# A minibinder against a ricin B lectin domain protein

The target is a ricin B lectin domain-containing protein from the fungus Rhizoctonia solani, possibly a single domain of it.

Target sequence: MEVNASTGKVFGHQANGSKSQQWNLRPTSVGTCMSIRLLNGGMTGVSDVKQDEVVKASSLYNLNFMLILIRADKGFWIGHLSNPFLVYDLRGGNPADGTEICLWPKNDLEHQKWYFDPV

Starting binder, 87 residues: SLPKRVVKKFIKLIKKYEKKGKSVRIIYLFIFSDLNEYEYLAKKLGVKKKDIKYVVKKVDKEIKKLAKEKGVPLDEFSVRISYKDLQ

Co-folded model of the target and the binder:
Amino acid sequence: MEVNASTGKVFGHQANGSKSQQWNLRPTSVGTCMSIRLLNGGMTGVSDVKQDEVVKASSLYNLNFMLILIRADKGFWIGHLSNPFLVYDLRGGNPADGTEICLWPKNDLEHQKWYFDPV
Amino acid sequence: SLPKRVVKKFIKLIKKYEKKGKSVRIIYLFIFSDLNEYEYLAKKLGVKKKDIKYVVKKVDKEIKKLAKEKGVPLDEFSVRISYKDLQ
């Protein structure tokens, strides 16, 4: 998962060790939600919690960023607090660099199951 | 009491993951997800809000105690996020 901080695009990309592929994971003080934040400020989220909505990044707190991590058989689904059955999905399972991420109904496909590796 | 028994179950689960050699940050992600599931189900079953808060608070305190023993902060930490296991 990578971000272009200047455009707010969030996408799949081959690992390259860059800081645009590092994220700050911050739990909420009330204990059941997390935000996934950019290193330089801002967070990932969606403009509307609906199917097919594109995941973006913004520093303006104008996104729905209250996320719930749900354990899968491998890794985690990244759901939204208001509808945790819509999860971050690498669109079409396309492994190409630059493939967008969207909200999609939870399924068992590998491109919805995210691994979090502490740095 | 029932909330205290639930806390004990979570504490045993934390120790189980530690014995398996998982890092405290990975244990935290697993336990955080399991607490979310507990809270969802407990609300549906009519468990009192105060008892749910007690469980969440006590388990959070225990995992933070483990993190302090390991010298590993949990309030915010950097991750890489991938859809394939990169291990």

The site is built largely from the target's strands. The binder's second helix lies across target Thr32, Arg71 and Phe76, while a binder strand makes backbone hydrogen bonds with the target's segments around Trp23 and Asp117. All structures and binding effects here are computed, not measured at the bench.

## The strand and its preceding loop

The first design has leucine in place of binder Phe77, which rests against target Leu25 and shares a backbone hydrogen bond with it. The change is predicted to weaken binding. The hydrogen bond survives but the side-chain contact goes, probably because leucine cannot cover what the ring covers.

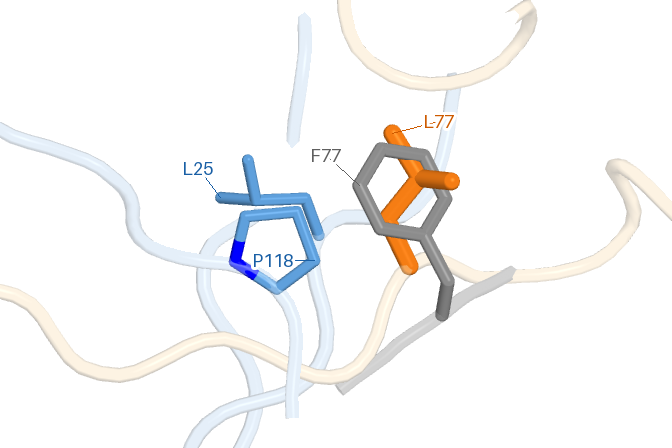
Leucine in place of Phe77 near target Leu25 and Pro118, with the old side chain gray, the new one orange and target residues blue. Only one of the repeated predictions is pictured each time, with dashes for its possible hydrogen bonds; the text follows the consensus of the predictions, so the two can differ.

Next comes proline in place of binder Asp75, a loop residue that grazes target Arg26 and Pro27. Against the running best, still the starting design, this is predicted to make a poorer binder. No reliable placement emerges. Proline restricts the backbone and may distort the approach to the strand.

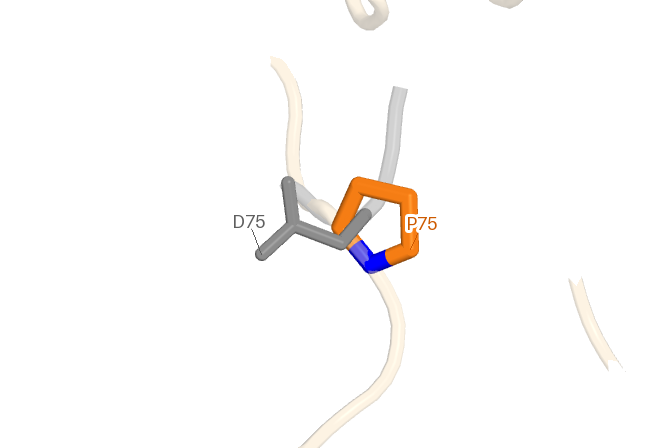
Proline in place of Asp75, with no target residue close enough to draw.

## The second helix

Glutamate goes in place of binder Ser33, which hydrogen-bonds to the backbone of target Leu69 and Arg71 and touches Phe76. Predicted binding deteriorates sharply versus the running best. The binder finds no dependable position, suggesting that this close approach has no room for a long, charged side chain.

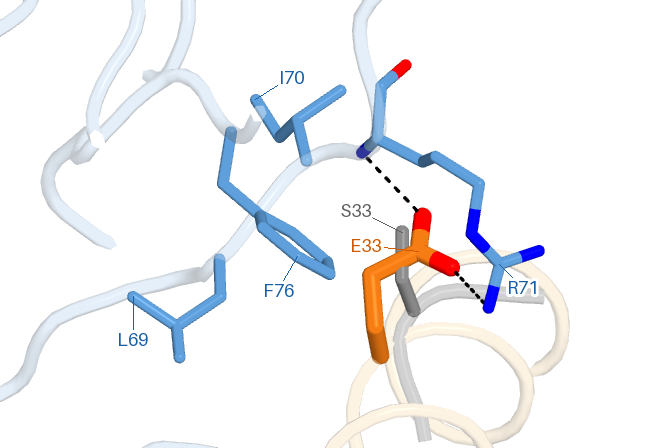
Glutamate in place of Ser33, with target Leu69, Ile70, Arg71 and Phe76.

The next design has arginine in place of binder Phe30, which lies against target Arg71 and Phe76. This variant keeps about the same predicted affinity and is not carried forward. Arginine still touches Arg71, but loses Phe76 and brings like charges together. The contacts do not explain why this costs so little.

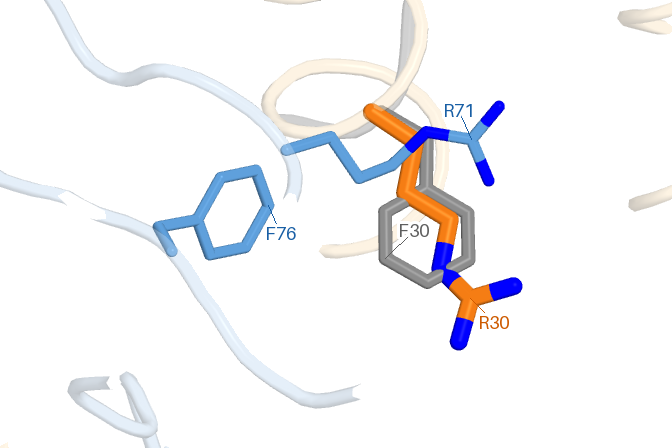
Arginine in place of Phe30, with target Arg71 and Phe76.

Glutamate in place of binder Asn36 alters a residue that sits against target Thr32 and Ile68. The change greatly weakens predicted binding. The complex can no longer be modelled with confidence, perhaps because the extra length and charge fit poorly so near the target.

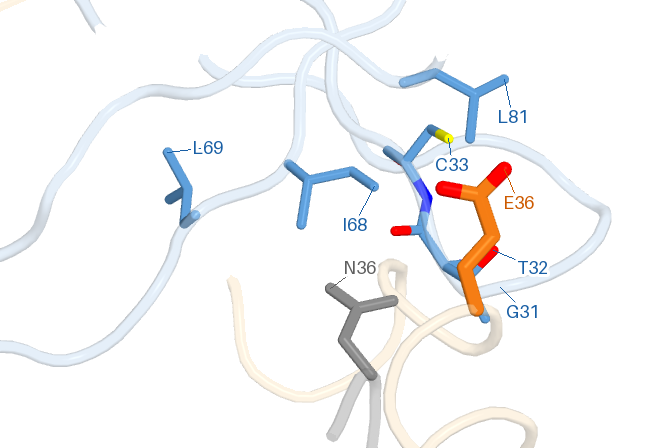
Glutamate in place of Asn36, laid onto the earlier design's pose, with target Thr32, Ile68 and Leu69.

Glutamine goes in place of binder Leu29, which nestles among target Leu25, Phe76 and Phe116. Against the running best, this is predicted to make a far poorer binder. Its placement becomes uncertain. Burying a polar amide in this hydrophobic patch probably costs hydrogen bonds to water that the target cannot replace.

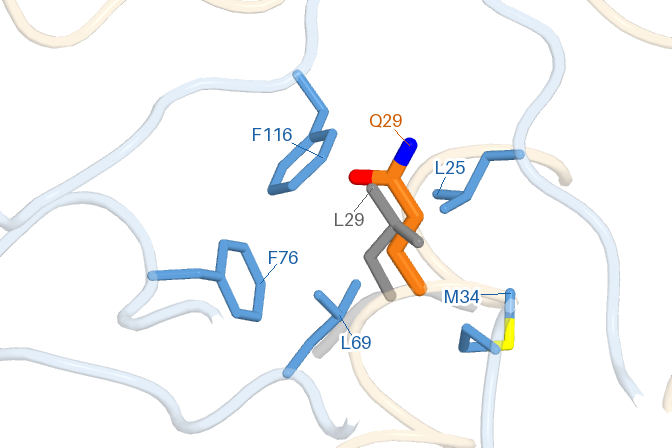
Glutamine in place of Leu29, with target Leu25, Phe76 and Phe116.

The next change is proline in place of binder Glu39, which only brushes target Thr32. Predicted binding holds roughly steady, and the running best stays. Proline makes no lasting target contact, while binder Asn36 gains a hydrogen bond to the backbone of target Leu69. Proline often disrupts helices, but this peripheral position appears tolerant.

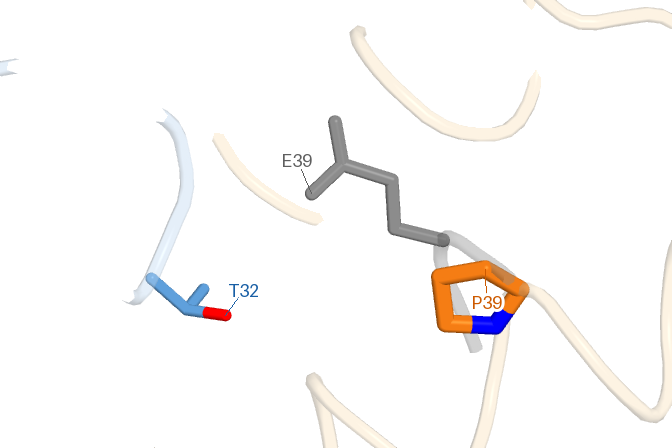
Proline in place of Glu39, with target Thr32.

## The strand's side chains

Lysine goes in place of binder Val79, which touches target Trp23, Leu25 and Asp117 and pairs with the backbone of Trp23. This variant loses much of its predicted affinity. No convincing bound arrangement is found. A long, charged side chain probably cannot fit where compact valine meets the hydrophobic surface.

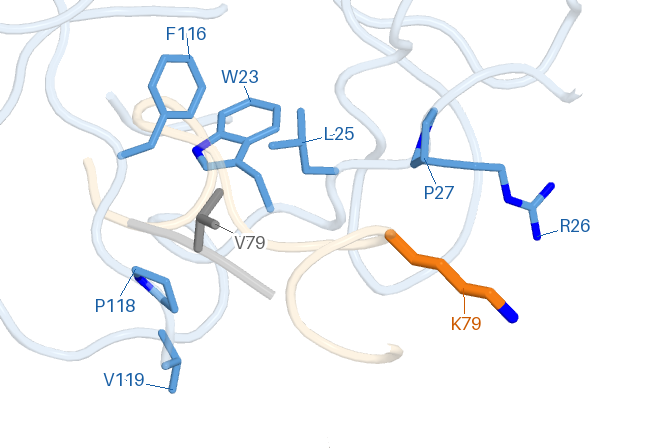
Lysine in place of Val79, laid onto the earlier design's pose, with target Trp23, Leu25, Phe116 and Pro118.

Tyrosine in place of binder Phe77 returns to the ring beside target Leu25. The change is predicted to weaken binding. Tyrosine only skims target Trp23, Asn24 and Leu25, and the backbone hydrogen bond disappears. Taken with the leucine result, this suggests a close fit for phenylalanine, upset by either a smaller side chain or an added hydroxyl.

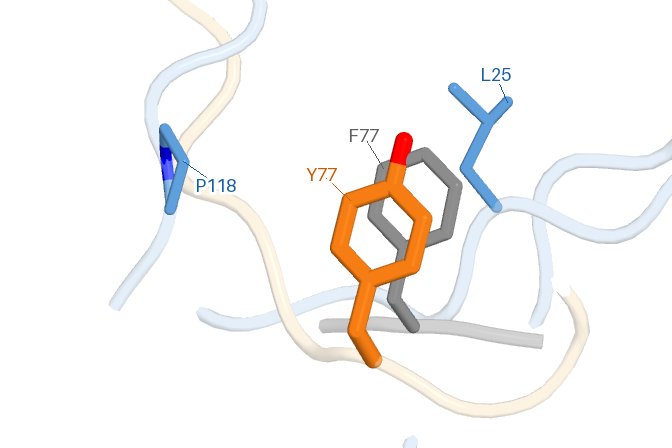
Tyrosine in place of Phe77, with target Leu25 and Pro118.

The next design has leucine in place of binder Ile81, which contacts target Met1, Trp23, Ile36, Trp114 and Phe116 and pairs with the backbone of Met1. This is predicted to make a better binder, and it becomes the running best. Leucine keeps these contacts except Trp114, and binder Val79 gains target Pro118. Moving the branch away from the backbone may let the strand settle better while keeping the pocket hydrophobic.

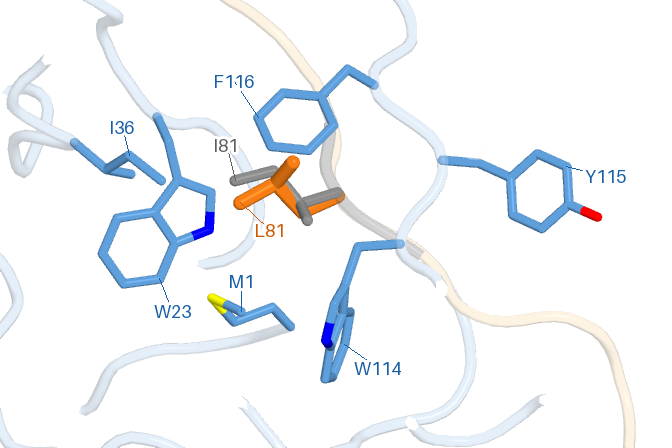
Leucine in place of Ile81, with target Met1, Trp23, Ile36, Trp114 and Phe116.

## Across the helix and strand

Asparagine goes in place of binder Asp34, which forms a salt bridge with target Arg71. Predicted binding deteriorates versus the running best. Asparagine makes no consistent target contact. Since the two side chains are similar in size, the lost charge is the likely cause.

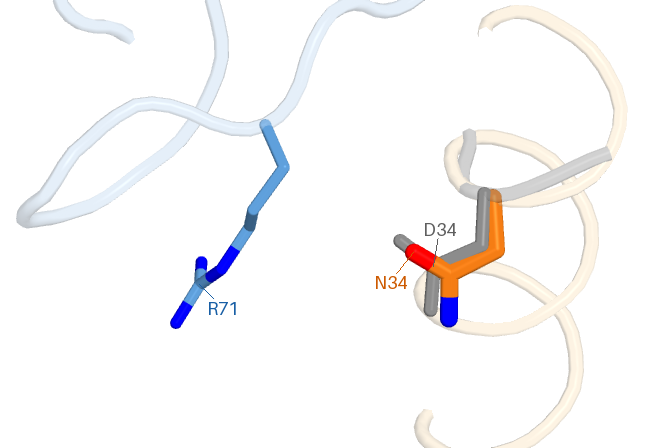
Asparagine in place of Asp34, with target Arg71.

Threonine in place of binder Leu35 changes a residue in only light contact with target Thr32. This variant suffers a large loss of predicted affinity, and its position on the target is unresolved. So slight a contact does not explain the result. Threonine suits helices less well than leucine and may unsettle the binder itself.

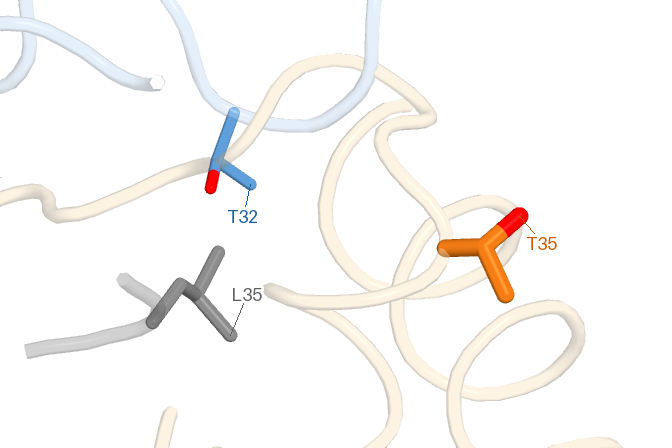
Threonine in place of Leu35, laid onto the earlier design's pose, with target Thr32.

Next is glutamine in place of binder Arg80, which touches target Gly17 and Gln22, hydrogen-bonds to the backbone of Gly17 and pairs with that of Asp117. The change has little effect on predicted binding and is not kept. Glutamine retains the Asp117 pairing and hydrogen-bonds to target Gln21 instead, so one polar contact seems to stand in for another.

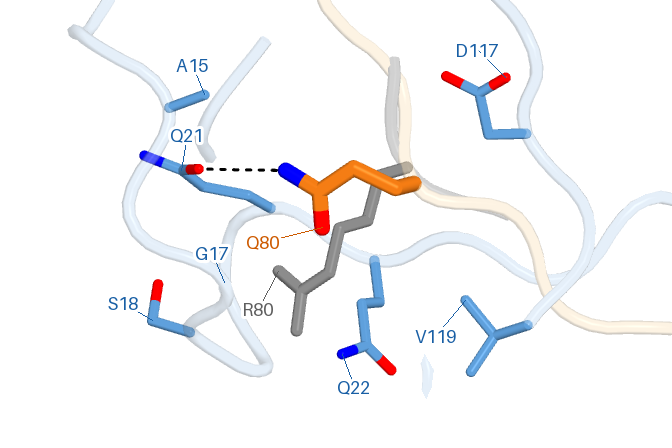
Glutamine in place of Arg80, with target Gly17, Gln21, Gln22 and Asp117.

Isoleucine goes in place of binder Phe32, which lies against target Thr32, Cys33 and Met34. Against the running best, this is predicted to make a better binder, and it is carried forward alongside Leu81. Isoleucine touches only target Thr32, but binder Ser33 gains target Ile70 and binder Leu35 meets target Thr32 more fully. Other contacts are lost, including Ser33's hydrogen bond to target Leu69. The smaller side chain may let the helix seat more comfortably.

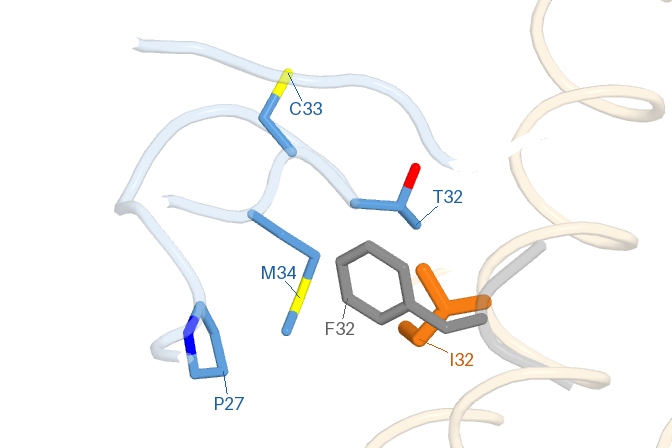
Isoleucine in place of Phe32, with target Pro27, Thr32, Cys33 and Met34.

Phenylalanine in place of binder Tyr40 removes the hydroxyl from a ring that grazes target Phe85. Predicted binding holds about steady, and tyrosine stays. The new ring has no persistent target contact, suggesting that the hydroxyl contributes little.

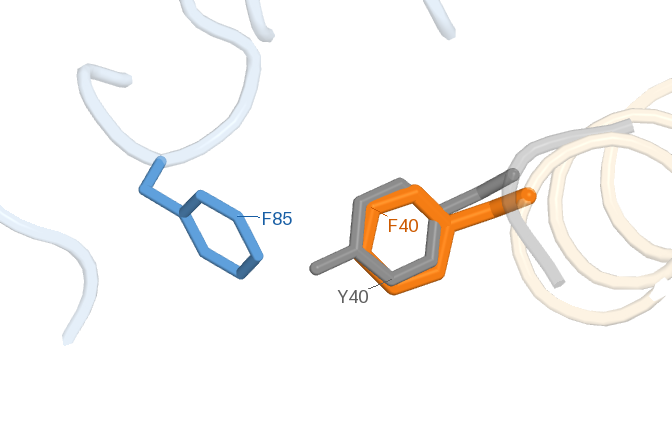
Phenylalanine in place of Tyr40, with target Phe85.

The next design has glutamate in place of binder Leu81, which pairs with the backbone of target Met1 and sits among Met1, Trp23, Ile36 and Phe116. This variant loses a great deal of predicted affinity. The binder shifts, the Met1 pairing breaks, and glutamate ends up against target Leu90 and Trp114. A pocket that accepts isoleucine and leucine apparently rejects a buried charge.

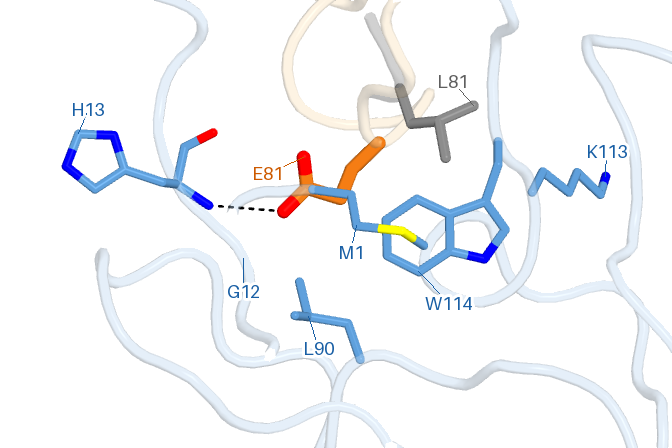
Glutamate in place of Leu81, with the old binder laid onto the new pose and target Met1, Leu90 and Trp114 drawn.

## The rim of the interface

Serine goes in place of binder Glu37, a helix residue with no regular target contact. The change improves predicted binding and joins the running best. Serine just reaches target Ile70, while binder Tyr83 gains target Gly12 and binder Leu29 loses target Leu25. These shifts offer no clear explanation, though removing a long, charged side chain near Ile70 may help.

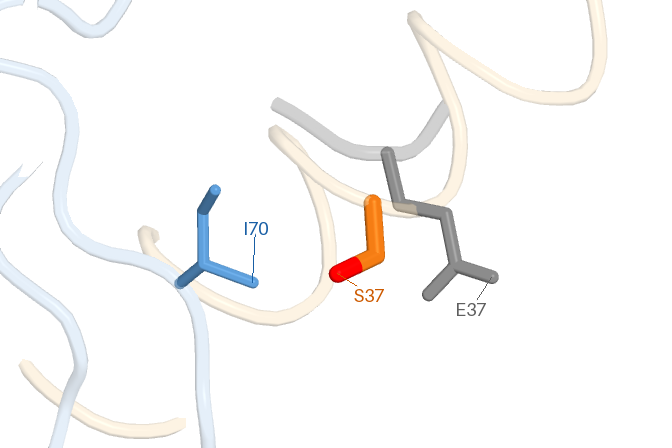
Serine in place of Glu37, with target Ile70.

Next is tyrosine in place of binder Glu76, which touches target Asn24 and Arg26 and forms a salt bridge with the latter. Against the running best, this is predicted to make a poorer binder. Tyrosine still touches both and hydrogen-bonds to Asn24, but that probably does not repay the lost salt bridge.

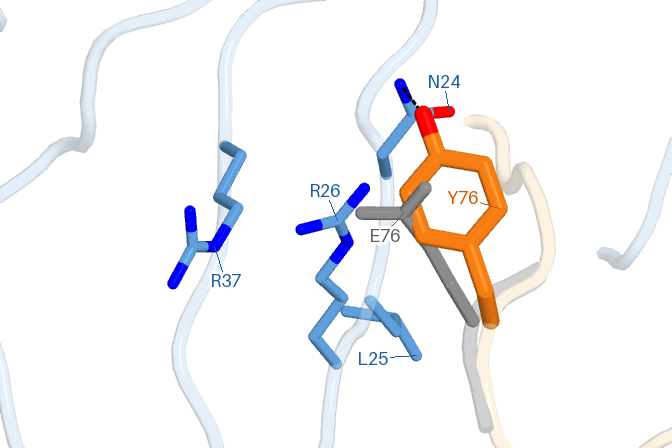
Tyrosine in place of Glu76, with target Asn24 and Arg26.

Leucine goes in place of binder Arg25, which leans on target Pro118. Predicted binding deteriorates steeply versus the running best. Leucine keeps that contact, but binder Ile26 loses Pro118, and binder Ser33 and Tyr40 lose target Leu69 and Phe85, respectively. Arginine may help position the whole helix, although the contacts do not account for so large a drop.

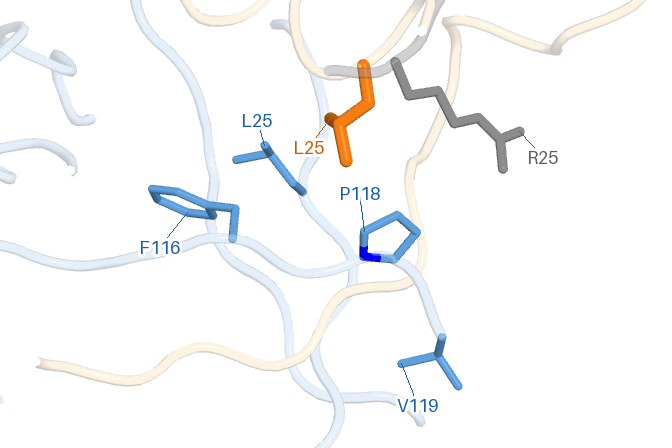
Leucine in place of Arg25, with target Leu25, Phe116, Pro118 and Val119.

## The whole interface

The best design overall has leucine in place of Ile81, isoleucine in place of Phe32 and serine in place of Glu37. It is predicted to bind far better than the starting design, and its interface is modelled with confidence.

Final sequence: SLPKRVVKKFIKLIKKYEKKGKSVRIIYLFIISDLNSYEYLAKKLGVKKKDIKYVVKKVDKEIKKLAKEKGVPLDEFSVRLSYKDLQ

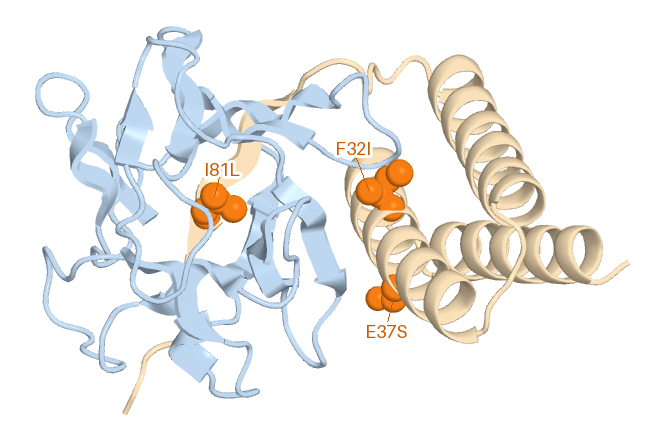
The final complex, with the target pale blue, the binder pale orange and the side chains that differ from the start as orange spheres.

The predictions favor a binder strand that pairs with the target's backbone and presents well-fitted hydrophobic side chains: Phe77 against target Leu25, Val79 against target Trp23, and Leu81 in the pocket of target Met1, Trp23, Ile36 and Phe116. On the helix, they favor hydrophobic Leu29 against target Phe76 and Phe116, isoleucine over phenylalanine at 32, small Ser33, neutral Asn36 and serine over glutamate at 37. Binder Asp34 and Glu76 are best kept acidic, facing target Arg71 and Arg26. Binder Arg25 and Leu35 are also worth keeping, for less clear reasons.

Binder positions 30, 39, 40 and 80 tolerate the changes tried. The predictions argue against charge at binder positions 33, 36, 79 and 81, a polar side chain at 29, leucine or tyrosine at 77, and proline at 75.